# Interface swaps in a minibinder against FlhD

The target is the transcriptional activator FlhD from Chromatiaceae.

Target sequence: MTDTHSTPDGEPPRTNPAAYQDCEVDTLNLMWLLGARELARSDAEKAVLVYGLDREVLEILRHASLTMLRELAASGVLLFRPRFRVCWLQDRLRTTGPSALGLGLQVILLAAEEVAQP

Starting binder sequence: SKNRMKRKLIKILLEMLRAEVAKIAKILGNEKFEKAKKVADKIIDELEEMADNSNDNPDVLADILEKIMKLIKDLQKVLASI

Structure prediction before any mutation:
Amino acid sequence: MTDTHSTPDGEPPRTNPAAYQDCEVDTLNLMWLLGARELARSDAEKAVLVYGLDREVLEILRHASLTMLRELAASGVLLFRPRFRVCWLQDRLRTTGPSALGLGLQVILLAAEEVAQP
Amino acid sequence: SKNRMKRKLIKILLEMLRAEVAKIAKILGNEKFEKAKKVADKIIDELEEMADNSNDNPDVLADILEKIMKLIKDLQKVLASI
């Protein structure tokens, strides 16, 4: 009596972990690039402060097509990073009460320090 | 010019700071911070006037930025004290 026959092993996995991560990362990049472009088109100085990007970068972005931004976003790596430092994050995670409301002030301080640089 | 751009950025920073202080005051509902908000709003008004009268002088603009950063740090100290 002959035993079992294996089902053909030709079916690929339904999901690819790398492809899944690339899709979510690519989406975050695109949302960020589109947000920066639209703000740069309406208020370029505010875009510098809000997105923390050099004016030259924002000038390029404000002229970029959606197709160009989608191509740039499709990198599999986040193209932006947090503007806060690790010590701020540690303090935030340990802070309760009224001082926890200080995030916005910290972000404005970061932006002011960036403007003050030569 | 770079100095005109810096003045425009300063004006936006001051508007952002005013809005953030108002937001904190509304959420917190604390008398000590309400007093700090009144002082901060007056300082912001003075810094806006300095920027408008700066003629884009880089030394004046740098002084305004130092005062903005000091004001923020002082506000953070008030929050920490509550």

All structures and binding changes are computational predictions, not measurements.

## The first and third binder helices

Changing binder leucine 9 to asparagine and alanine 80 to serine does not alter predicted affinity. Asn9 keeps target Leu49 and Val115 but loses Glu45 and Val48, while Ser80 gains hydrogen bonding to target Ser99. The effects may cancel. Only swaps that improve the prediction are carried forward, so the starting binder remains the best design so far.

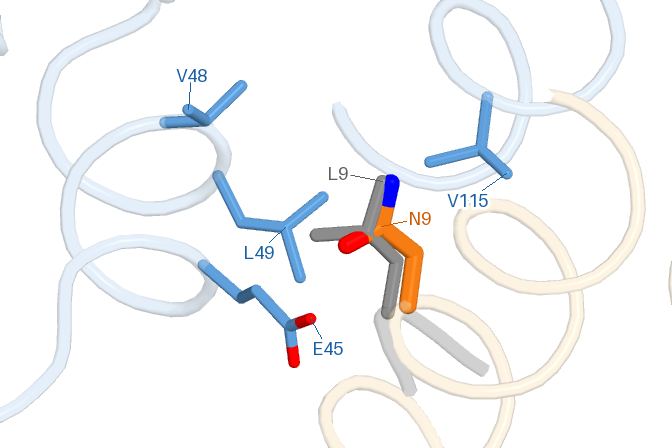
Leucine 9 (gray, old) to asparagine (orange, new), with target Glu45, Val48, Leu49 and Val115 (blue). Here and below, any dashes link polar atoms that lie close in one sampled model; the discussion ignores those that don't recur across predictions.

Introduced together, isoleucine 27 to valine and leucine 79 to histidine are neutral for predicted binding. Both positions still touch target Leu101, which appears to accept a smaller or more polar neighbor.

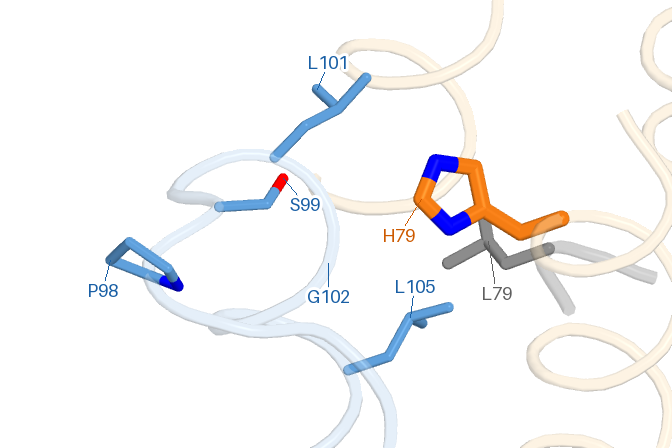
Leucine 79 to histidine, with target Pro98, Ser99 and Leu101.

Between the best design so far and a variant with methionine 5 to asparagine and isoleucine 27 to leucine, neither is the better predicted binder. The shorter Asn5 keeps target Arg55 but loses Glu45, and Leu27 preserves the nonpolar contact with target Leu101.

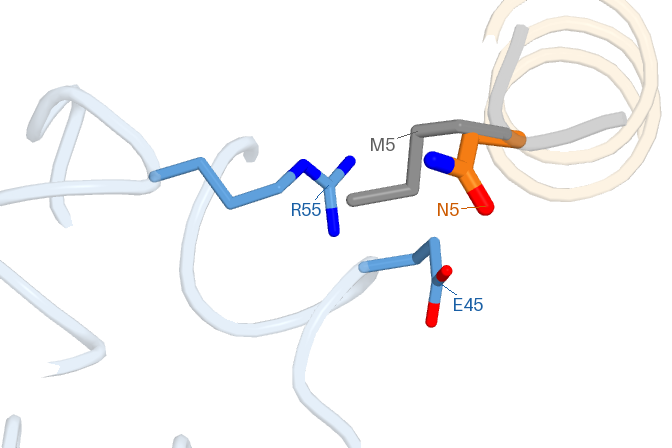
Methionine 5 to asparagine, with target Glu45 and Arg55.

When methionine 5 to histidine and isoleucine 12 to tyrosine are introduced, modelled binding holds steady. His5 adds a hydrogen bond to target Glu45, and Tyr12 forms one to target Lys46 while losing touch with Glu45. Bonds to these charged side chains may gain little because water competes for them.

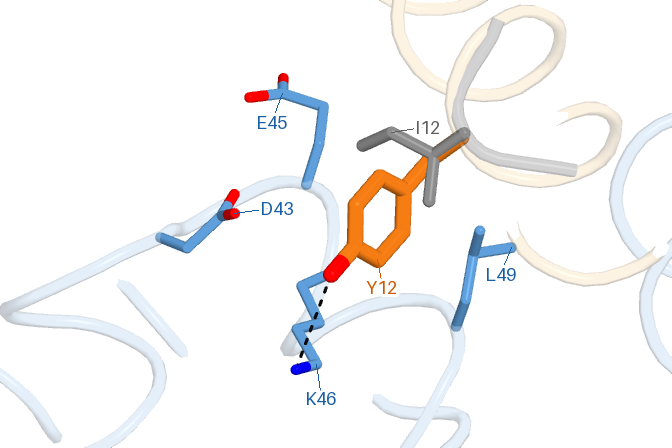
Isoleucine 12 to tyrosine, with target Glu45, Lys46 and Leu49.

Swapping methionine 5 to tryptophan and isoleucine 27 to phenylalanine leaves computed affinity about the same. Trp5 extends its reach to target Ala44 and Val48, and Phe27 stays on target Leu101. The added aromatic surface brings no evident benefit.

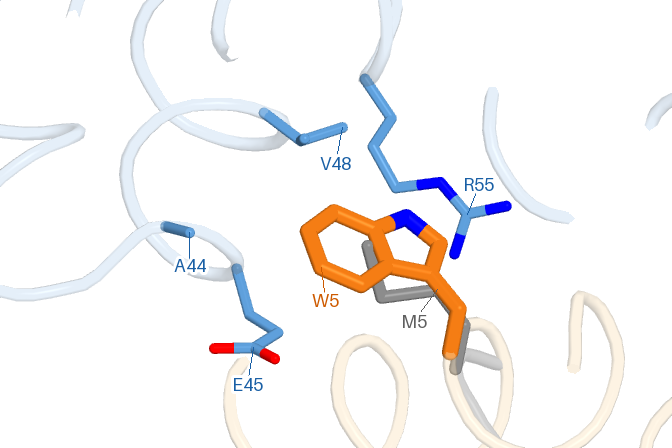
Methionine 5 to tryptophan, with target Ala44, Glu45, Val48 and Arg55.

Together, methionine 69 to isoleucine, leucine 79 to phenylalanine and isoleucine 82 to methionine are a neutral change for predicted binding. Ile69 meets target Leu109, Ala112 and Glu113 as methionine does, Phe79 adds target Gly102, and position 82 has no stable partner either way. The hydrophobic character of the interface is largely conserved.

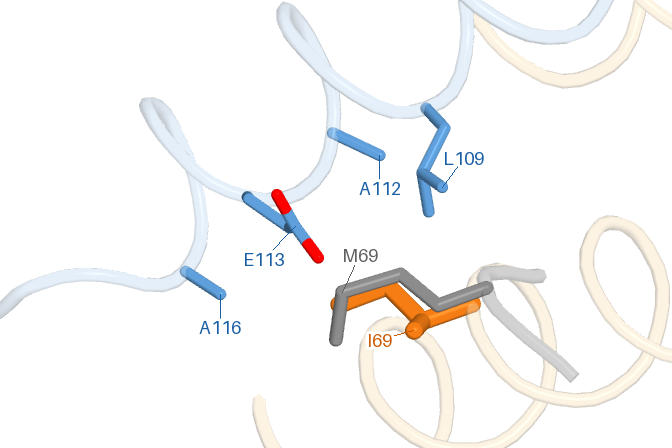
Methionine 69 to isoleucine, with target Leu109, Ala112 and Glu113.

Of the best design so far and a variant with isoleucine 24 to methionine and leucine 79 to valine, neither is expected to bind better. Met24 reaches target Leu101 as well as Leu105, while the shorter Val79 only grazes Leu101, so one swap may cover for the other.

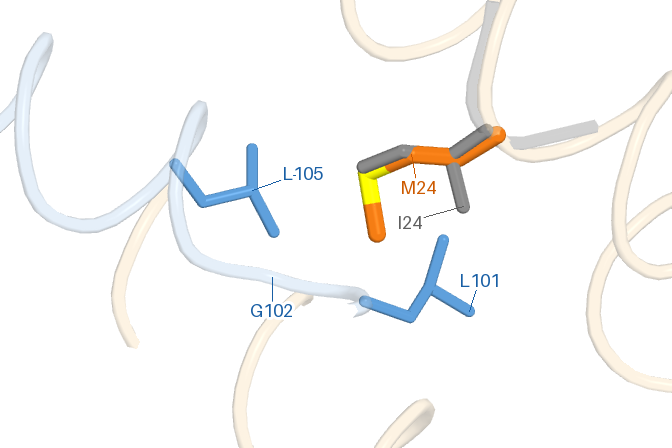
Isoleucine 24 to methionine, with target Leu101 and Leu105.

## Along the face of the first helix

When isoleucine 12 to leucine, leucine 17 to arginine and isoleucine 24 to alanine are introduced, predicted binding declines sharply. The variant cannot be placed reliably on the target, so its contacts are unknown. Beforehand, binder Leu17 lies at the fringe of target Leu105 and Ile108, and binder Ile24 rests on Leu105. Adding a charge beside this nonpolar patch while removing packing could explain the loss, but no swap is tested alone.

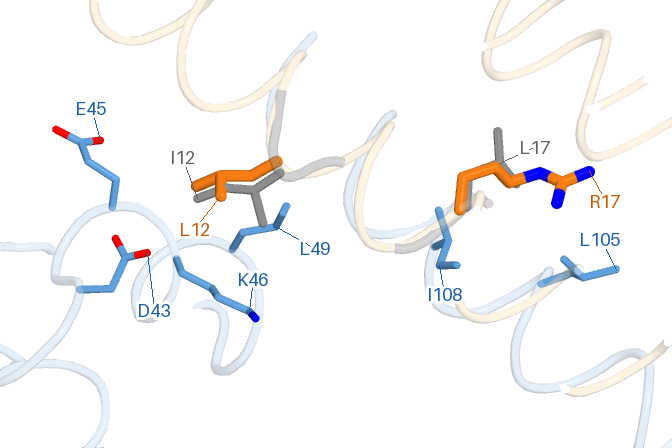
Isoleucine 12 to leucine and leucine 17 to arginine, with target Lys46, Leu49, Leu105 and Ile108.

Changing leucine 9 to tryptophan and isoleucine 12 to glutamine does not alter modelled affinity. Trp9 gives up target Leu49 and hydrogen-bonds to the backbone of Glu45, while Gln12 keeps target Lys46 and Leu49 but leaves Glu45. The trade appears even.

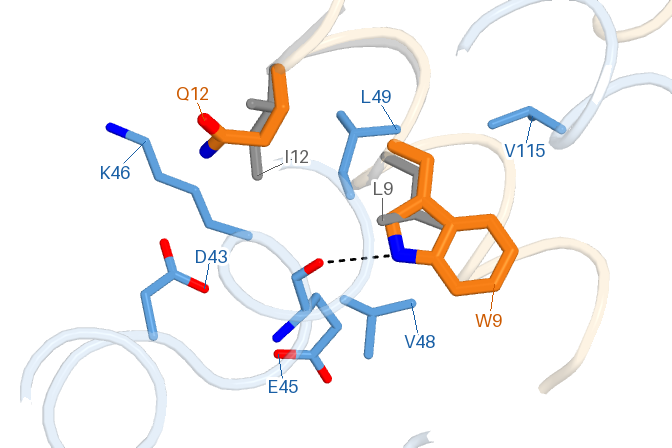
Leucine 9 to tryptophan and isoleucine 12 to glutamine, with target Glu45, Lys46, Leu49 and Val115.

Introduced into this binder, methionine 5 to glutamine and isoleucine 12 to threonine are an improvement for predicted binding. Gln5 retains target Arg55 and loses Glu45, and Thr12 keeps target Glu45, Lys46 and Leu49. The contacts do not explain the gain, and polarity alone cannot, since other polar residues here appear in neutral variants. Both swaps enter the best design so far.

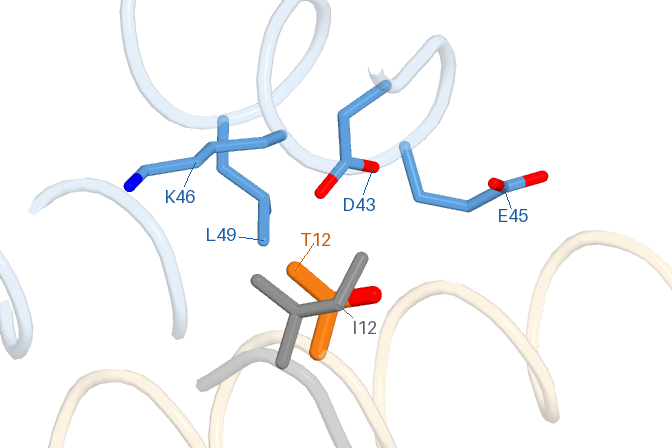
Isoleucine 12 to threonine, with target Glu45, Lys46 and Leu49.

## Around the target helix bearing Leu105 and Ile108

Of the best design so far and a variant with lysine 6 to leucine, glutamate 20 to tyrosine and isoleucine 72 to tyrosine, the former is the better predicted binder. Leu6 loses lysine's marginal contacts, Tyr20 hydrogen-bonds to the backbone of target Leu101, and Tyr72 exchanges target Ile108 for Gln106. Farther away, binder Leu9 loses target Glu45 and Val48, and binder Leu13 loses target Leu49. The bulky rings may shift the binder in its site.

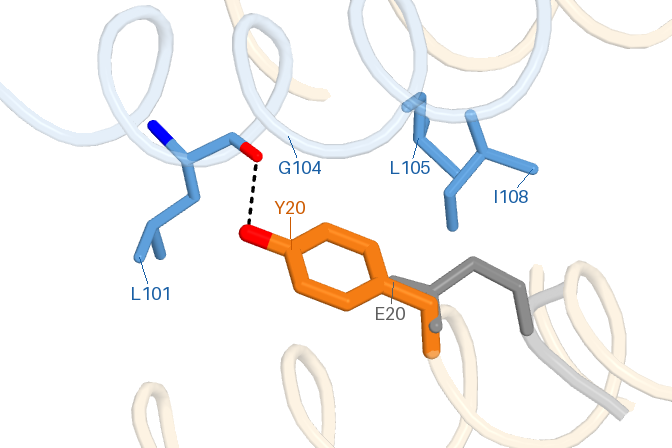
Glutamate 20 to tyrosine, with target Leu101, Gly104, Leu105 and Ile108.

With isoleucine 72 to leucine and leucine 79 to glutamate, computed binding holds steady. Leu72 preserves the contacts with target Leu105, Ile108 and Leu109. Glu79 stays against target Leu101 and hydrogen-bonds to the backbone of Gly102, which may help accommodate its charge.

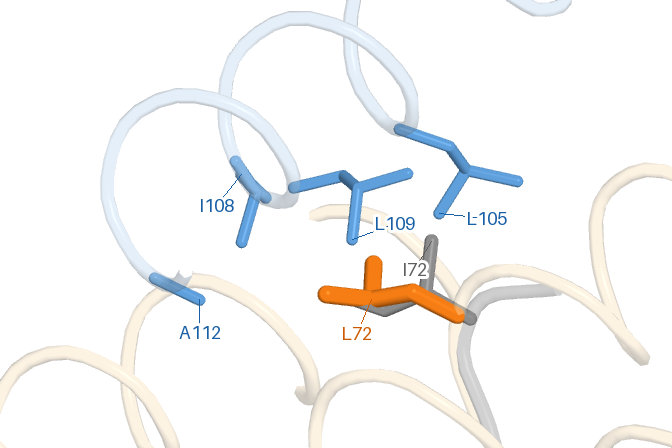
Isoleucine 72 to leucine, with target Leu105, Ile108 and Leu109.

Swapping methionine 16 to isoleucine, leucine 65 to phenylalanine and leucine 75 to phenylalanine decreases predicted affinity. Ile16 adds target Ile108, Phe65 remains on target Val115 and Ala116, and Phe75 still only brushes target Leu105. Binder Lys6 gains hydrogen bonds to the target backbone, but binder Leu13 loses target Ala111 and Val115, suggesting that the added bulk disturbs central packing.

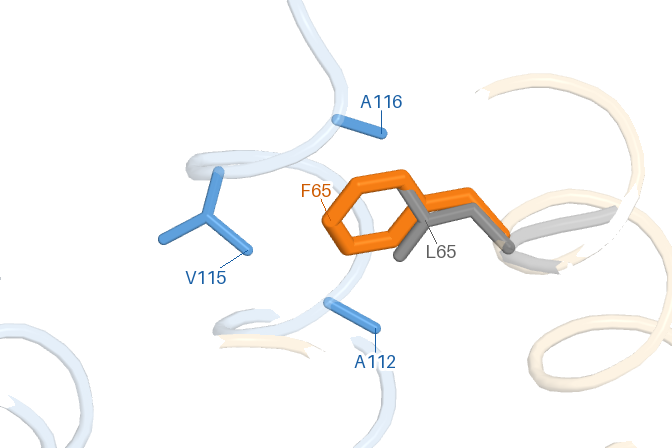
Leucine 65 to phenylalanine, with target Ala112, Val115 and Ala116.

In combination, lysine 8 to arginine, glutamate 20 to arginine and glutamine 76 to histidine are neutral for modelled binding. Arg8 stays on target Glu45, and Arg20 keeps target Gly104 and Ile108 but loses Leu105. His76 moves from target Leu105 to Gly102 and Gln106, hydrogen-bonding to the latter. The tolerated charge reversal suggests that position 20 need not be acidic.

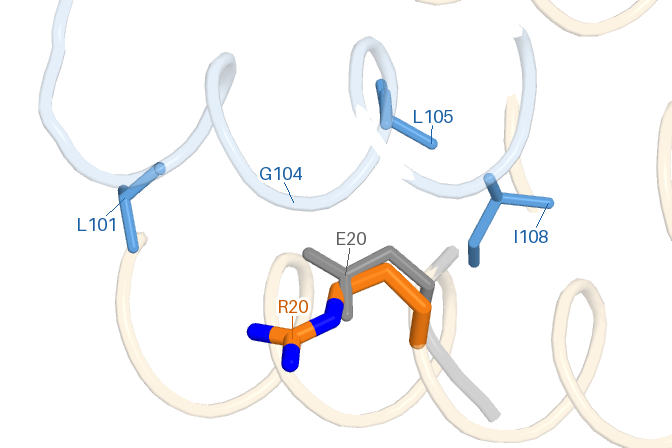
Glutamate 20 to arginine, with target Gly104, Leu105 and Ile108.

Between the best design so far and a variant with glutamate 31 to proline and isoleucine 72 to valine, the prediction favors neither. Position 31 makes no lasting target contact in either form. The smaller Val72 loses target Ile108, but binder Leu17 picks it up, perhaps compensating.

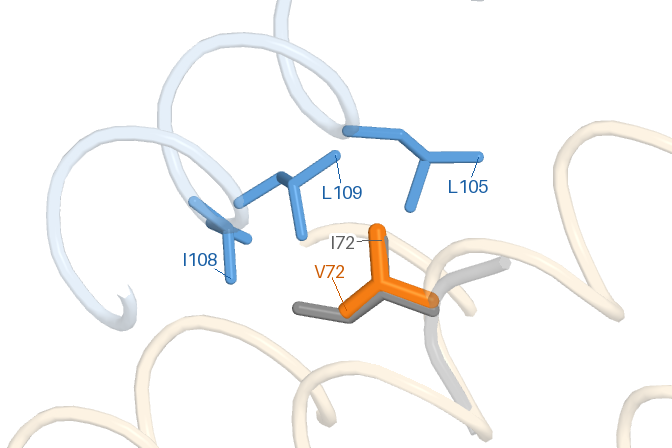
Isoleucine 72 to valine, with target Leu105, Ile108 and Leu109.

When isoleucine 72 to glutamate and glutamine 76 to leucine are introduced, predicted binding improves. Glu72 loses target Leu105 but still lies against Ile108 and Leu109, and it hydrogen-bonds to the Leu109 backbone. Leu76 covers target Gly102 and Gln106 in addition to Leu105. The new bond, the broader packing or both may be responsible, and both swaps are carried forward.

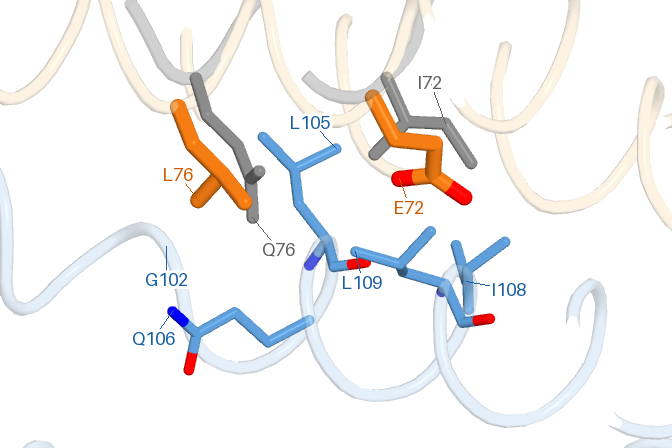
Isoleucine 72 to glutamate and glutamine 76 to leucine, with target Gly102, Leu105, Gln106, Ile108 and Leu109.

Changing alanine 19 to glutamate, isoleucine 68 to phenylalanine and leucine 76 to tyrosine increases computed affinity. Glu19 comes just within reach of the oppositely charged target Lys46. Where isoleucine scarcely meets target Ala112, Phe68 sits against both Ile108 and Ala112, plausibly filling spare nonpolar space. Tyr76 keeps target Gly102 and Gln106 and cedes Leu105 to binder Glu72. The contributions cannot be separated, and all three swaps are kept.

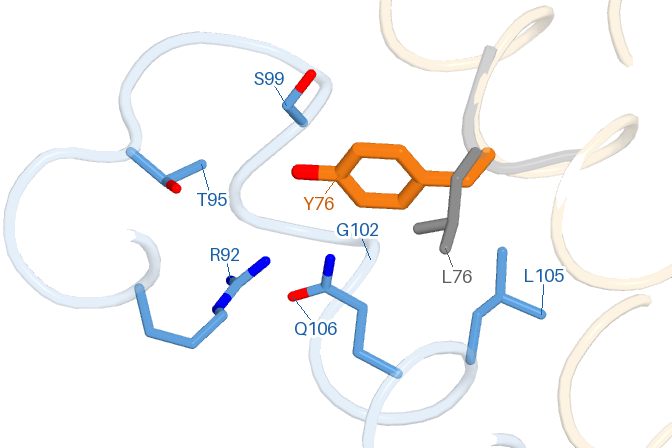
Leucine 76 to tyrosine, with target Gly102, Leu105 and Gln106.

## Near target Lys46 and Val115

Introduced together, threonine 12 to lysine and leucine 65 to histidine are a setback for predicted binding. Lys12 adds a salt bridge to target Asp43, and His65 hydrogen-bonds to the backbone of target Ala112 but loses Val115. Along the third helix, binder Glu72, Lys73 and Leu79 lose target Leu105, Leu109 and Ser99, respectively. The lost packing may outweigh the polar gains.

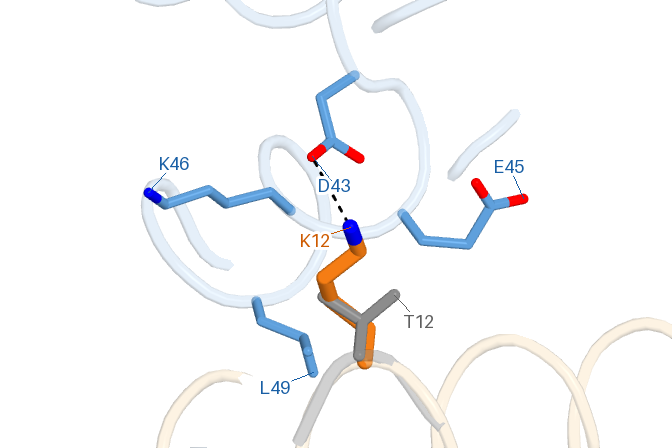
Threonine 12 to lysine, with target Asp43, Glu45, Lys46 and Leu49.

## The whole interface

The best design overall carries Gln5, Thr12, Glu19, Phe68, Glu72 and Tyr76. It is predicted to bind far better than the starting binder, with a confidently modelled interface.

Final binder sequence: SKNRQKRKLIKTLLEMLREEVAKIAKILGNEKFEKAKKVADKIIDELEEMADNSNDNPDVLADILEKFMKLEKDLYKVLASI

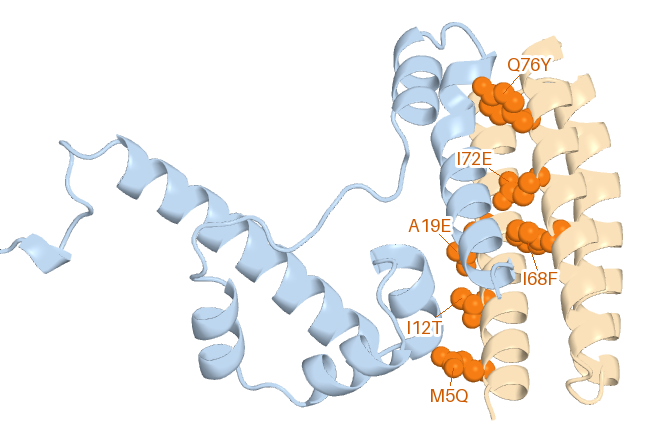
The final complex, with the target pale blue, the binder pale orange and side chains that differ from the start as orange spheres.

The predictions favor a binder that keeps continuous nonpolar contact with target Leu49 and the helical face from Leu101 to Ala116. Binder Leu9, Leu13, Met16, Ile24, Leu28, Leu65 and Met69 carry much of this packing with medium-sized hydrophobic side chains. The favored combinations add an aromatic ring at position 68, a glutamate that both packs and hydrogen-bonds at 72, and leucine or tyrosine at 76. Beside the target's charged Glu45, Lys46 and Arg55, they favor the uncharged binder pair Gln5 and Thr12. Binder position 27 accepts various hydrophobic residues, and 79 also accepts polar ones.

The changes to avoid, each seen only alongside other swaps, are a charge at binder position 17 with a trimmed side chain at 24, tyrosines at 20 and 72, and a ring in place of Leu65. An extra hydrogen bond or salt bridge does not rescue predicted binding in the variants that lose packing along the center of the interface.